# Antibody Fv variants against a NirD/YgiW/YdeI family stress tolerance protein

Target, from a Myxococcales bacterium: MLKITGTVRKTDLEGGSYTFVTDQGVTYQLDGGGSDLLKDGVRAEIAGAIAEGKMGIAMMGDIFEVKSYKII

Starting Fv, numbered sequentially along each chain: VH: QVQLLQSGAELVRPGASVTLSCKASGYYFTVYPVHWVKQTPVRGLDWIGAFKPSRDESASNQKVKGRAILTADKSSSTAYMELRSLTSEDSAVYYCTRLHFHLILDVWGTGTTVTVSS VL: DVLMTQTPLSLPVSLGGQASISCRSSQSLLDDNGKTYLEWYLQKPGQSPKLLIYKVSNRFSGVPDRFSGSGSGTDFTLKISRVETEDLGVYYCFQALELPFTFGGGTKLEIK

Structure prediction before any mutation:
Amino acid sequence: MLKITGTVRKTDLEGGSYTFVTDQGVTYQLDGGGSDLLKDGVRAEIAGAIAEGKMGIAMMGDIFEVKSYKII
Amino acid sequence: QVQLLQSGAELVRPGASVTLSCKASGYYFTVYPVHWVKQTPVRGLDWIGAFKPSRDESASNQKVKGRAILTADKSSSTAYMELRSLTSEDSAVYYCTRLHFHLILDVWGTGTTVTVSS
Amino acid sequence: DVLMTQTPLSLPVSLGGQASISCRSSQSLLDDNGKTYLEWYLQKPGQSPKLLIYKVSNRFSGVPDRFSGSGSGTDFTLKISRVETEDLGVYYCFQALELPFTFGGGTKLEIK
């Protein structure tokens, strides 16, 4: 289980697309998390896994599957 | 707002090549693969291929027989599809679209009409 | 390749009526994690396609509840209750289980 720290950014107005920009500058799509995490500008430590997909292929996006989180 | 803006209509000769562009805005371009879909009145929608900017990796439908070259320029957030050795069967509307988690095509471009005529 | 077969090809309906569109896949769309990657798209006249339903039955943001998806394995259905003029267009089912991604042949919904 990975733990990373960074900032949540909202990129879509409707449908609620959120990205997570790590303190090292790496960016992921967020899969999961509660309404207290999924707000633009929230800093958090998130724990989970990077999704690799069964297609075994670069054709999935860069996705972080959130299992737990702590808002900082 | 999330947008995919596609280049304008193309009229080309058989045997030539064409490059279509797809400019993304309103989101982190490298996080989401760009997919390309062909549309004709007879066959409807056909998936052509995809490009993942974060890894410079592509995949394409075997039906295009390697004629589609999928790339992107990260600095301009623009995806490209070059289609080579055009025939009349390539006359179509081509869409770019974004693949989101849940494996959905949640944002679609405006479409580019390509007409291949002698 | 996963073949997606849609029926009917053309579906005339009365305003306020119901519509039912069938989609069959040549193989199961269920993955090892119990998720089924069957989607429905609508293309209205003169517009780009838009997502309606994903993972069989989940409505995408902004899609009215008169659209419903159901099915499992290889057999799937999109139902539209109380059809309105803005529902007219071509409906496509789509599988996202494996590459190449494939669409059904489309169903044109029209007023009779």

All structures and outcomes here are computed, and none has been tested experimentally.

## Heavy Val31Gln/Tyr32Lys/Lys52Met

The starting Fv is the first template. In heavy CDR1, Val31 lies against target Thr27, Tyr28 and Gln29, with backbone hydrogen bonds to Gln29 and Asp62, while Tyr32 covers Thr19 and Gln29. In CDR2, Lys52 contacts target Met59 and Met60 and forms a salt bridge with Asp62.

Were the binder to take on these mutations, the predicted result would be weaker binding, so the template stays. The variant cannot be placed reliably. Methionine cannot form the salt bridge, which may contribute.

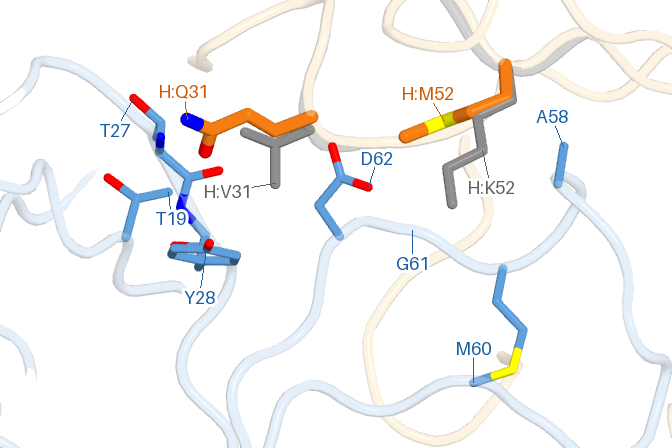
Heavy Lys52Met and Val31Gln on the template's pose near target Thr27, Met60 and Asp62, with old side chains gray, new ones orange and target residues blue. The close-ups each come from a single predicted structure, whose polar contacts are dashed; the discussion ignores those that don't recur across predictions.

## Heavy Ser58Ala

Ser58 in CDR2 only grazes target Met59. Binding is examined for the alanine variant, and the prediction is parity with the template, which is retained. The pose is uncertain, but the hydroxyl seems dispensable.

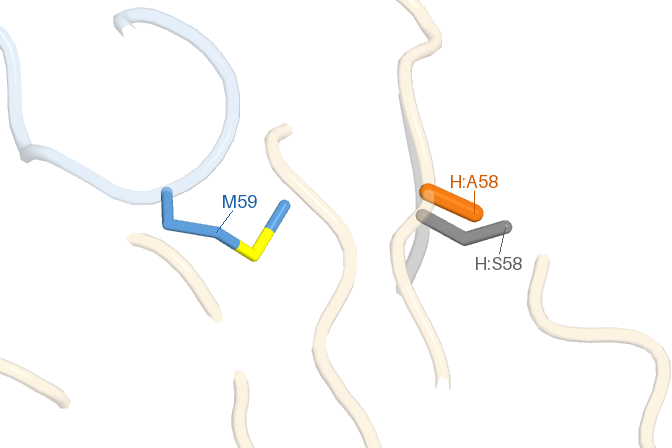
Heavy Ser58Ala beside target Met59.

## Heavy Pro33Ile/Lys52Thr

Pro33 in CDR1 rests on target Met59, Met60 and Gly61, near the Lys52 salt bridge. According to the prediction, this variant binds worse than the template, and it is dropped. No dependable pose emerges. Threonine may be too short to reach target Asp62, or isoleucine may fit poorly in place of the compact ring.

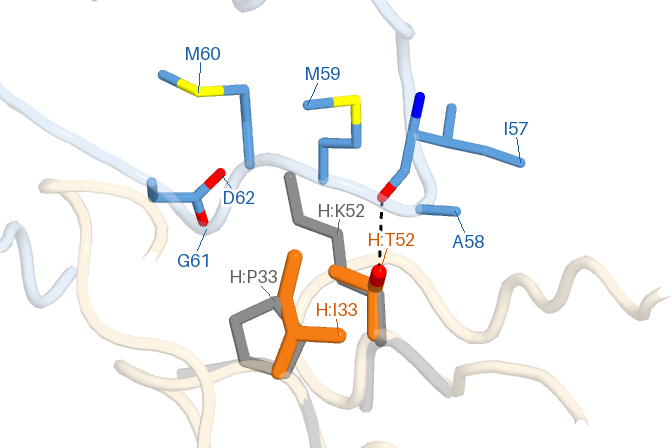
Heavy Pro33Ile/Lys52Thr with target Ile57 through Asp62.

## Light Asp32Glu

Asp32 in CDR1 has no lasting contact with the target. With glutamate, predicted binding stays put, as does the template. The longer acid finds no partner either, and heavy Val31, Pro33 and Ala50 lose some packing at no apparent cost.

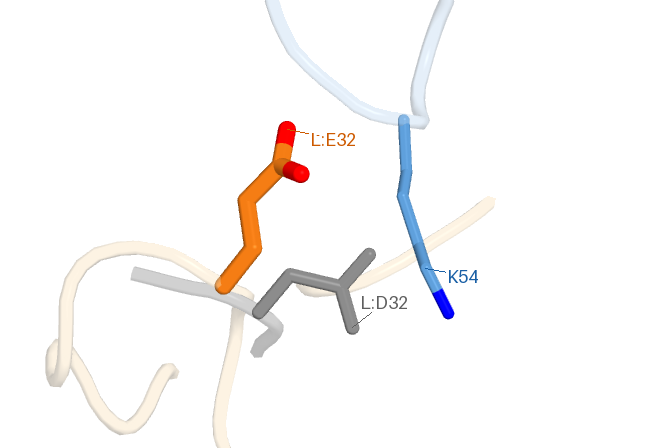
Light Asp32Glu and target Lys54.

## Light Phe101His

Phe101 in CDR3 leans on target Met55. The predicted affinity with histidine about equals that of the template, which is kept. A more polar ring seems tolerable, though its placement is unresolved.

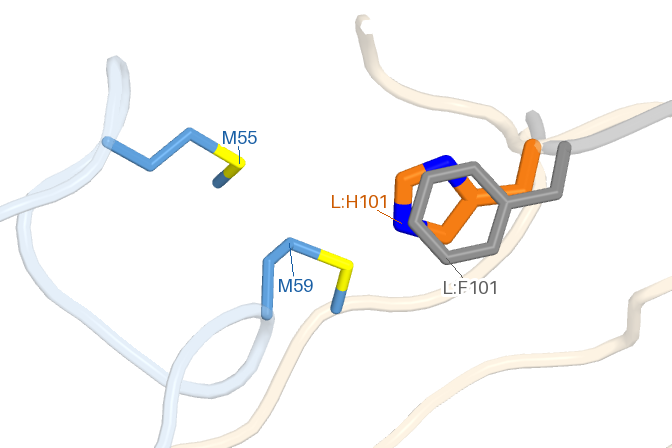
Light Phe101His near target Met55 and Met59.

## Heavy Tyr32Trp/Ser54Ala

Tyr32 covers target Thr19 and Gln29, and Ser54 in CDR2 hydrogen-bonds to target Asp62. Were the binder to adopt both mutations, it would be expected to lose binding, so neither is kept. Without a trustworthy pose, crowding by tryptophan and loss of the serine hydroxyl both remain possible causes.

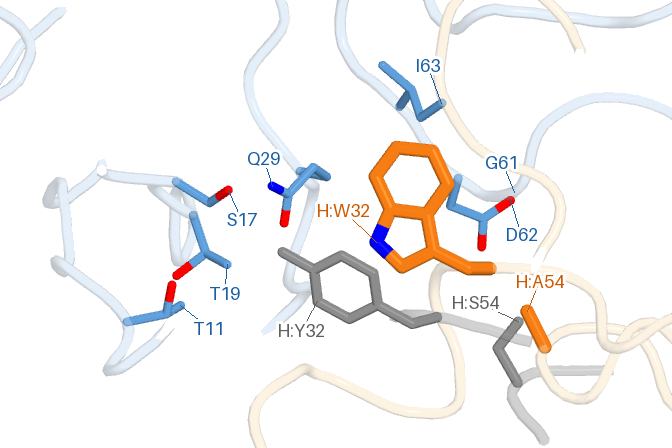
Heavy Tyr32Trp/Ser54Ala near target Thr19, Gln29 and Asp62.

## Heavy Ala50Leu

Ala50 in CDR2 sits against target Met59. For the leucine variant, the computed result is a loss relative to the template, and it is discarded. The pose is unreliable, but this lone mutation suggests there is little spare room beside the methionine.

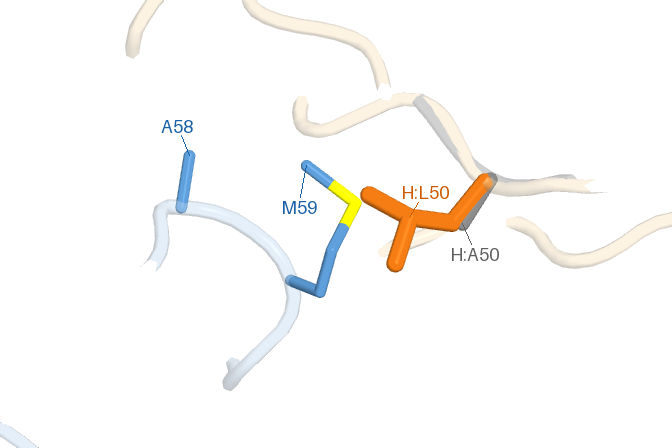
Heavy Ala50Leu on the template's pose, with target Ala58 and Met59.

## Heavy His35Ile/light Phe101Tyr

Heavy His35 in CDR1 brushes target Met59, and light Phe101 contacts target Met55. The model has this variant binding worse than the template, which stands, and leaves its contacts undefined. The earlier tolerance at light 101 casts some suspicion on His35Ile, but tyrosine's extra bulk could also be responsible.

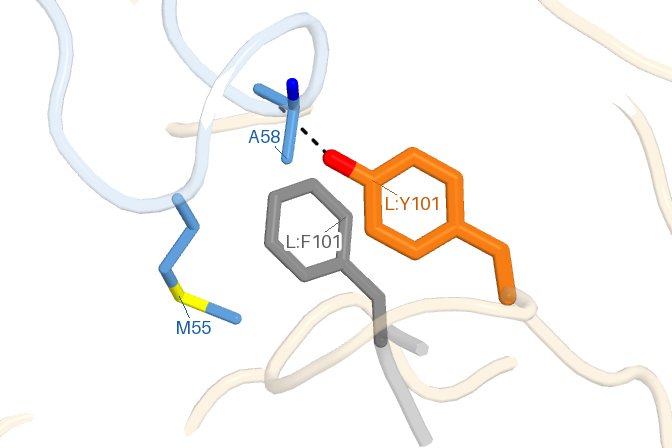
Light Phe101Tyr near target Met55 and Ala58.

## Heavy Tyr27Leu/Ser54Asp/light Leu97Asn

Heavy Tyr27 in CDR1 skims target Thr11, heavy Ser54 bonds to target Asp62, and light Leu97 in CDR3 just reaches target Met55. With these mutations, predicted binding goes down, and the template is unchanged. No clear pose results. An aspartate beside target Asp62 could be repelled, though its effect is not isolated.

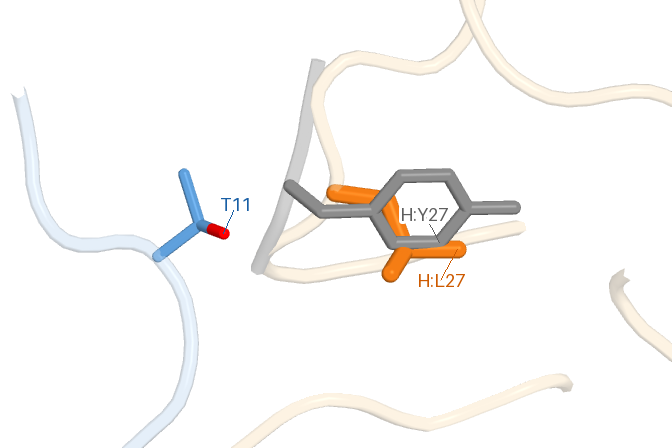
Heavy Tyr27Leu on the template's pose, beside target Thr11.

## Heavy Tyr28Thr/Ile104Lys

Tyr28 in CDR1 spreads across target Arg9, Thr19, Val21 and Thr27, while Ile104 in CDR3 makes no stable contact. The predicted affinity of this variant exceeds that of the template, and it becomes the new template.

Thr28 only grazes target Thr11, Lys104 has no steady partner, and heavy Val31 lets go of target Tyr28. These contacts do not explain the gain, but the broad aromatic packing appears unnecessary.

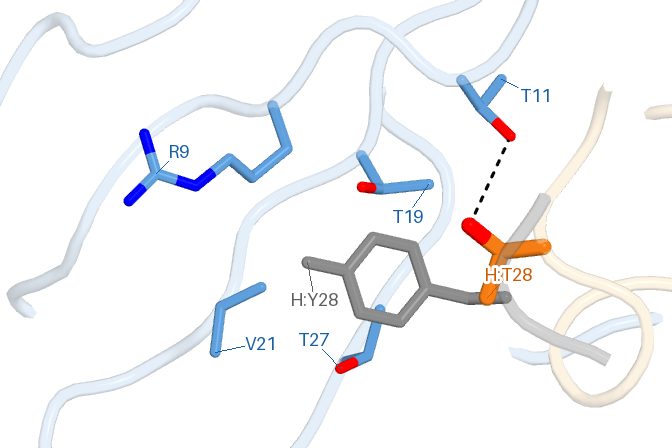
Heavy Tyr28Thr with target Arg9, Thr11, Thr19, Val21 and Thr27.

## Heavy Leu103Met

In this template, Leu103 in CDR3 rests on target Met60. Were it to become methionine, no real change in binding would be expected, so leucine stays. Met103 keeps the contact, and light Phe101 picks up target Met55. The similarly sized hydrophobic side chains seem interchangeable here.

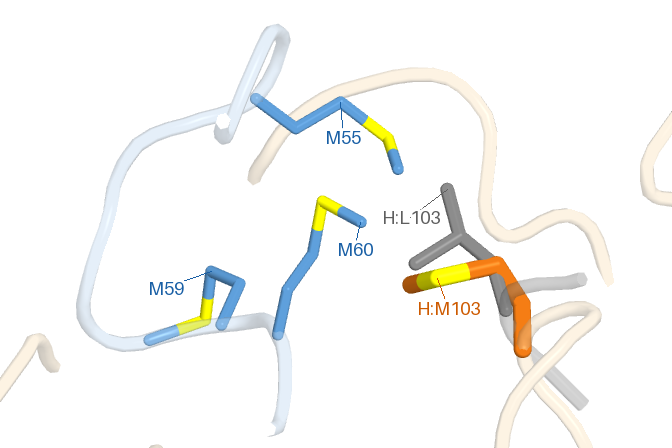
Heavy Leu103Met near target Met55, Met59 and Met60.

## Heavy Asp106Asn

Asp106 in CDR3 has no persistent target contact. For the asparagine variant, the computed result is a gain over the template, and the mutation is carried forward.

Asn106 has no target partner either, but the pose shifts. Heavy Gly26 and Thr28 now pair backbone to backbone with target Leu13 and Thr11, and heavy Tyr27 meets target Asp12. Heavy Val2 leaves Asp12, while heavy Lys52 and His100 lose hydrogen bonds to target Met60 and Ser17. Removing the charge may act indirectly, reshaping CDR3 or easing the approach to an acidic target loop.

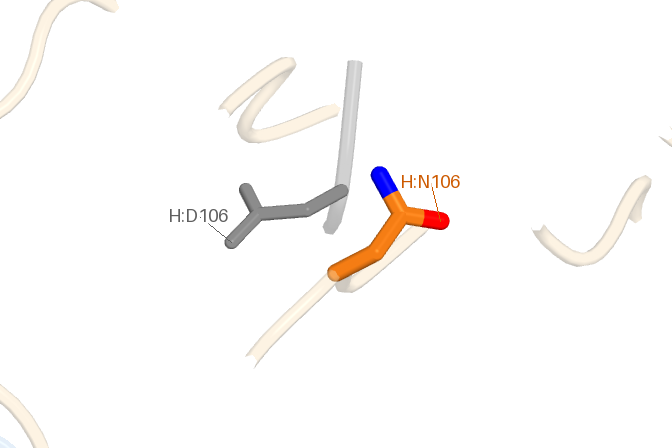
Heavy Asp106Asn, with no target residue close enough to draw.

## Heavy Gly26Asn/Val31Thr/Leu99Phe

Gly26 bonds to the backbone of target Leu13, Val31 lies on target Thr19 and Gln29, and Leu99 in CDR3 contacts target Met60. According to the prediction, this variant binds worse than the template, and it is set aside.

Asn26 keeps the bond and adds packing on Leu13, and Phe99 stays on Met60. Thr31 retains its backbone bond to Gln29 but loses valine's packing, and heavy His102 loses its hydrogen bond to Gln29. A looser hold on this target strand is a plausible cause.

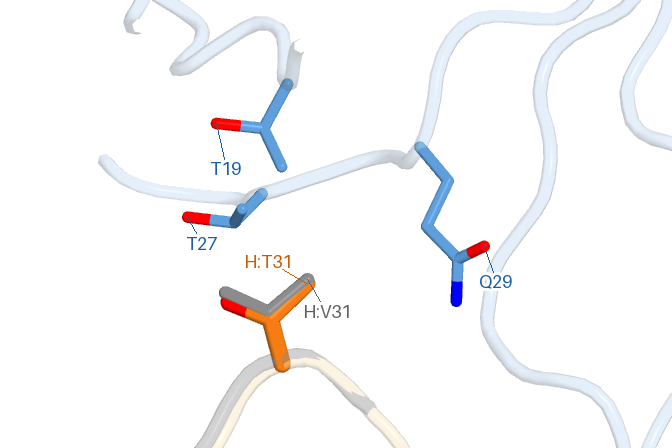
Heavy Val31Thr with target Thr19, Thr27 and Gln29.

## Heavy Lys52Tyr/light Asn33Tyr

Heavy Lys52 now bonds to the target Ala58 backbone, lies on Gly61 and pairs with Asp62. Light Asn33 in CDR1 has no regular partner. With both tyrosines, modelled binding holds level, and the template remains.

Light Tyr33 stays unengaged. Heavy Tyr52 covers target Gly61 and Asp62 and hydrogen-bonds to the latter's side chain and backbone, while heavy Ser54 loses its bond to Asp62 and Val31 its packing on Gln29. A long hydrogen-bond donor can apparently replace the charge, which methionine and threonine may be unable to do.

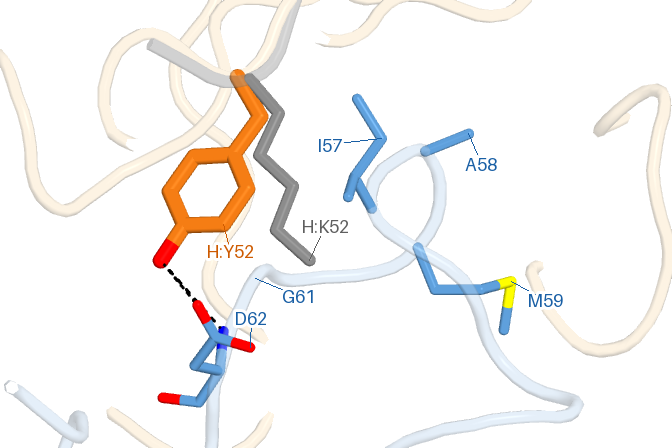
Heavy Lys52Tyr near target Ala58, Gly61 and Asp62.

## Heavy Leu103Gly/light Ala96Leu

Heavy Leu103 now only brushes target Ser17 and Gln29, and light Ala96 in CDR3 just reaches target Gly56 and Met60. The computed affinity of this variant exceeds that of the template, which it replaces.

Leu96 settles against Met60, while Gly103 makes no lasting contact. Heavy Arg98 loses a salt bridge to target Asp12, and heavy His102 leaves target Ile63. Fuller hydrophobic cover of Met60 may outweigh these losses, though glycine could also help by relaxing the loop.

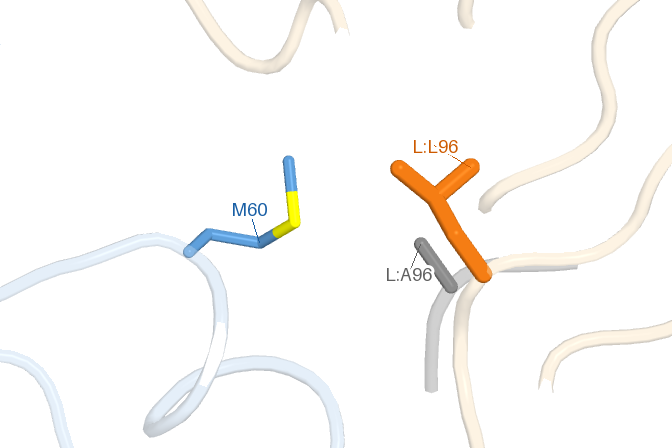
Light Ala96Leu beside target Met60.

## Heavy Thr28Ser/Leu105Ile

Thr28 lies against target Thr11 and hydrogen-bonds to its backbone, while Leu105 in CDR3 contacts target Asp12 and Gly15. Were the binder to take on this pair, the prediction would be a loss of binding, so the template is kept.

Ile105 preserves its contacts, and heavy Arg98 regains target Asp12. Ser28 keeps the packing and backbone pairing but loses the side-chain hydrogen bond. Threonine's methyl may help orient the hydroxyl, although isoleucine's branching could also matter.

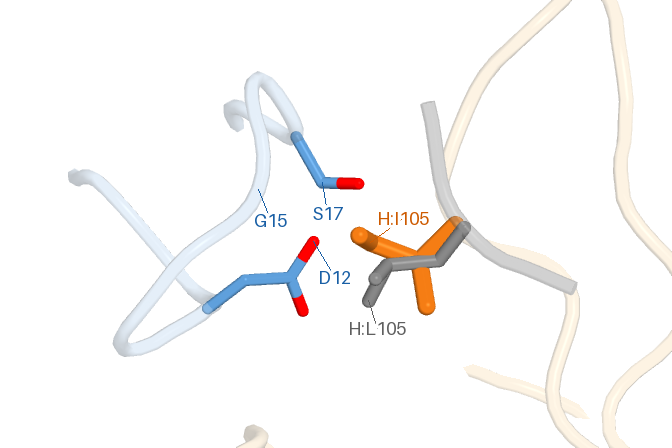
Heavy Leu105Ile near target Asp12, Gly15 and Ser17.

## Heavy Lys104Phe/light Leu97Arg

Heavy Lys104 rests on target Gly15, and light Leu97 on target Lys54. For this variant, the predicted result is a large loss relative to the template, and it is rejected.

Phe104 has no stable contact, and Arg97 only skims target Gly56. Heavy Thr28 loses its packing and side-chain bond at target Thr11, and target Ser17 trades heavy Arg98 for heavy Tyr32 and His100. Arginine may be repelled by Lys54, and phenylalanine may suit the acidic loop less well than lysine.

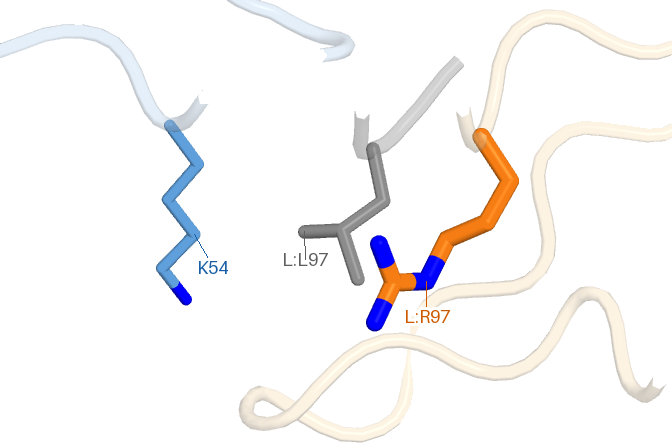
Light Leu97Arg beside target Lys54.

## Heavy Ser58Ala/His100Phe/Phe101Tyr

Ser58 now has no steady contact. In CDR3, His100 grazes target Met60, and Phe101 nestles among target Ile57, Met60 and Ile63. According to the prediction, this variant binds better than the template, and it is adopted.

Ala58 and Phe100 engage the target no more than their predecessors. Tyr101 keeps the ring's packing and adds a hydrogen bond to target Glu65, while light Lys35 loses a salt bridge to target Asp31. The hydroxyl is a plausible contributor, but no variant tests it alone.

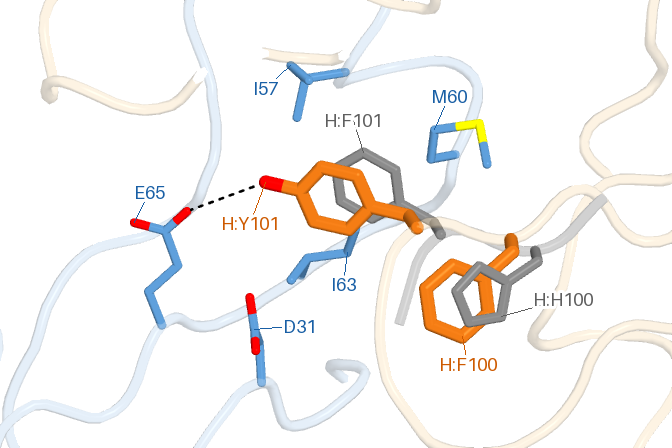
Heavy Phe101Tyr and His100Phe with target Asp31, Ile57, Met60, Ile63 and Glu65.

## Heavy Tyr28Thr/Ser58Ala/His100Phe/Phe101Tyr/Leu103Gly/Ile104Lys/Asp106Asn/light Ala96Leu

These mutations together make the best design, which has a confidently modelled interface and is predicted to bind far better than the start.

Final Fv: VH: QVQLLQSGAELVRPGASVTLSCKASGYTFTVYPVHWVKQTPVRGLDWIGAFKPSRDEAASNQKVKGRAILTADKSSSTAYMELRSLTSEDSAVYYCTRLFYHGKLNVWGTGTTVTVSS VL: DVLMTQTPLSLPVSLGGQASISCRSSQSLLDDNGKTYLEWYLQKPGQSPKLLIYKVSNRFSGVPDRFSGSGSGTDFTLKISRVETEDLGVYYCFQLLELPFTFGGGTKLEIK

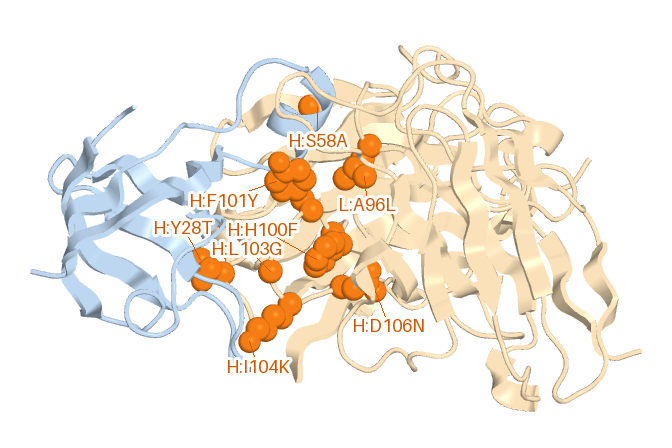
The final complex, with the target pale blue, the binder pale orange and side chains that differ from the start as orange spheres.

The predictions favor hydrophobic cover for the target's Met55 to Met60 helix, supplied by heavy Pro33, Leu99 and Tyr101 and light Leu96, Leu99 and Phe101. Heavy 50 is best left small.

Nearby acids suit long hydrogen-bond donors. Target Asp62 pairs with heavy Lys52 and Arg55, with tyrosine tolerated at 52, and target Glu65 with heavy Tyr101 and light Lys35. Around target Gln29, the models favor heavy Val31, Tyr32 and His102. The target's Thr11 to Glu14 loop takes backbone pairing from heavy Gly26 and Thr28, an arrangement that appears once heavy 106 is neutral.

The predictions argue against leucine at heavy 50 and aspartate at heavy 106. Less certainly, since the evidence comes from combined mutations, they disfavor a short or nonpolar residue at heavy 52, a polar one at heavy 31, an acid beside target Asp62 and a positive charge facing target Lys54.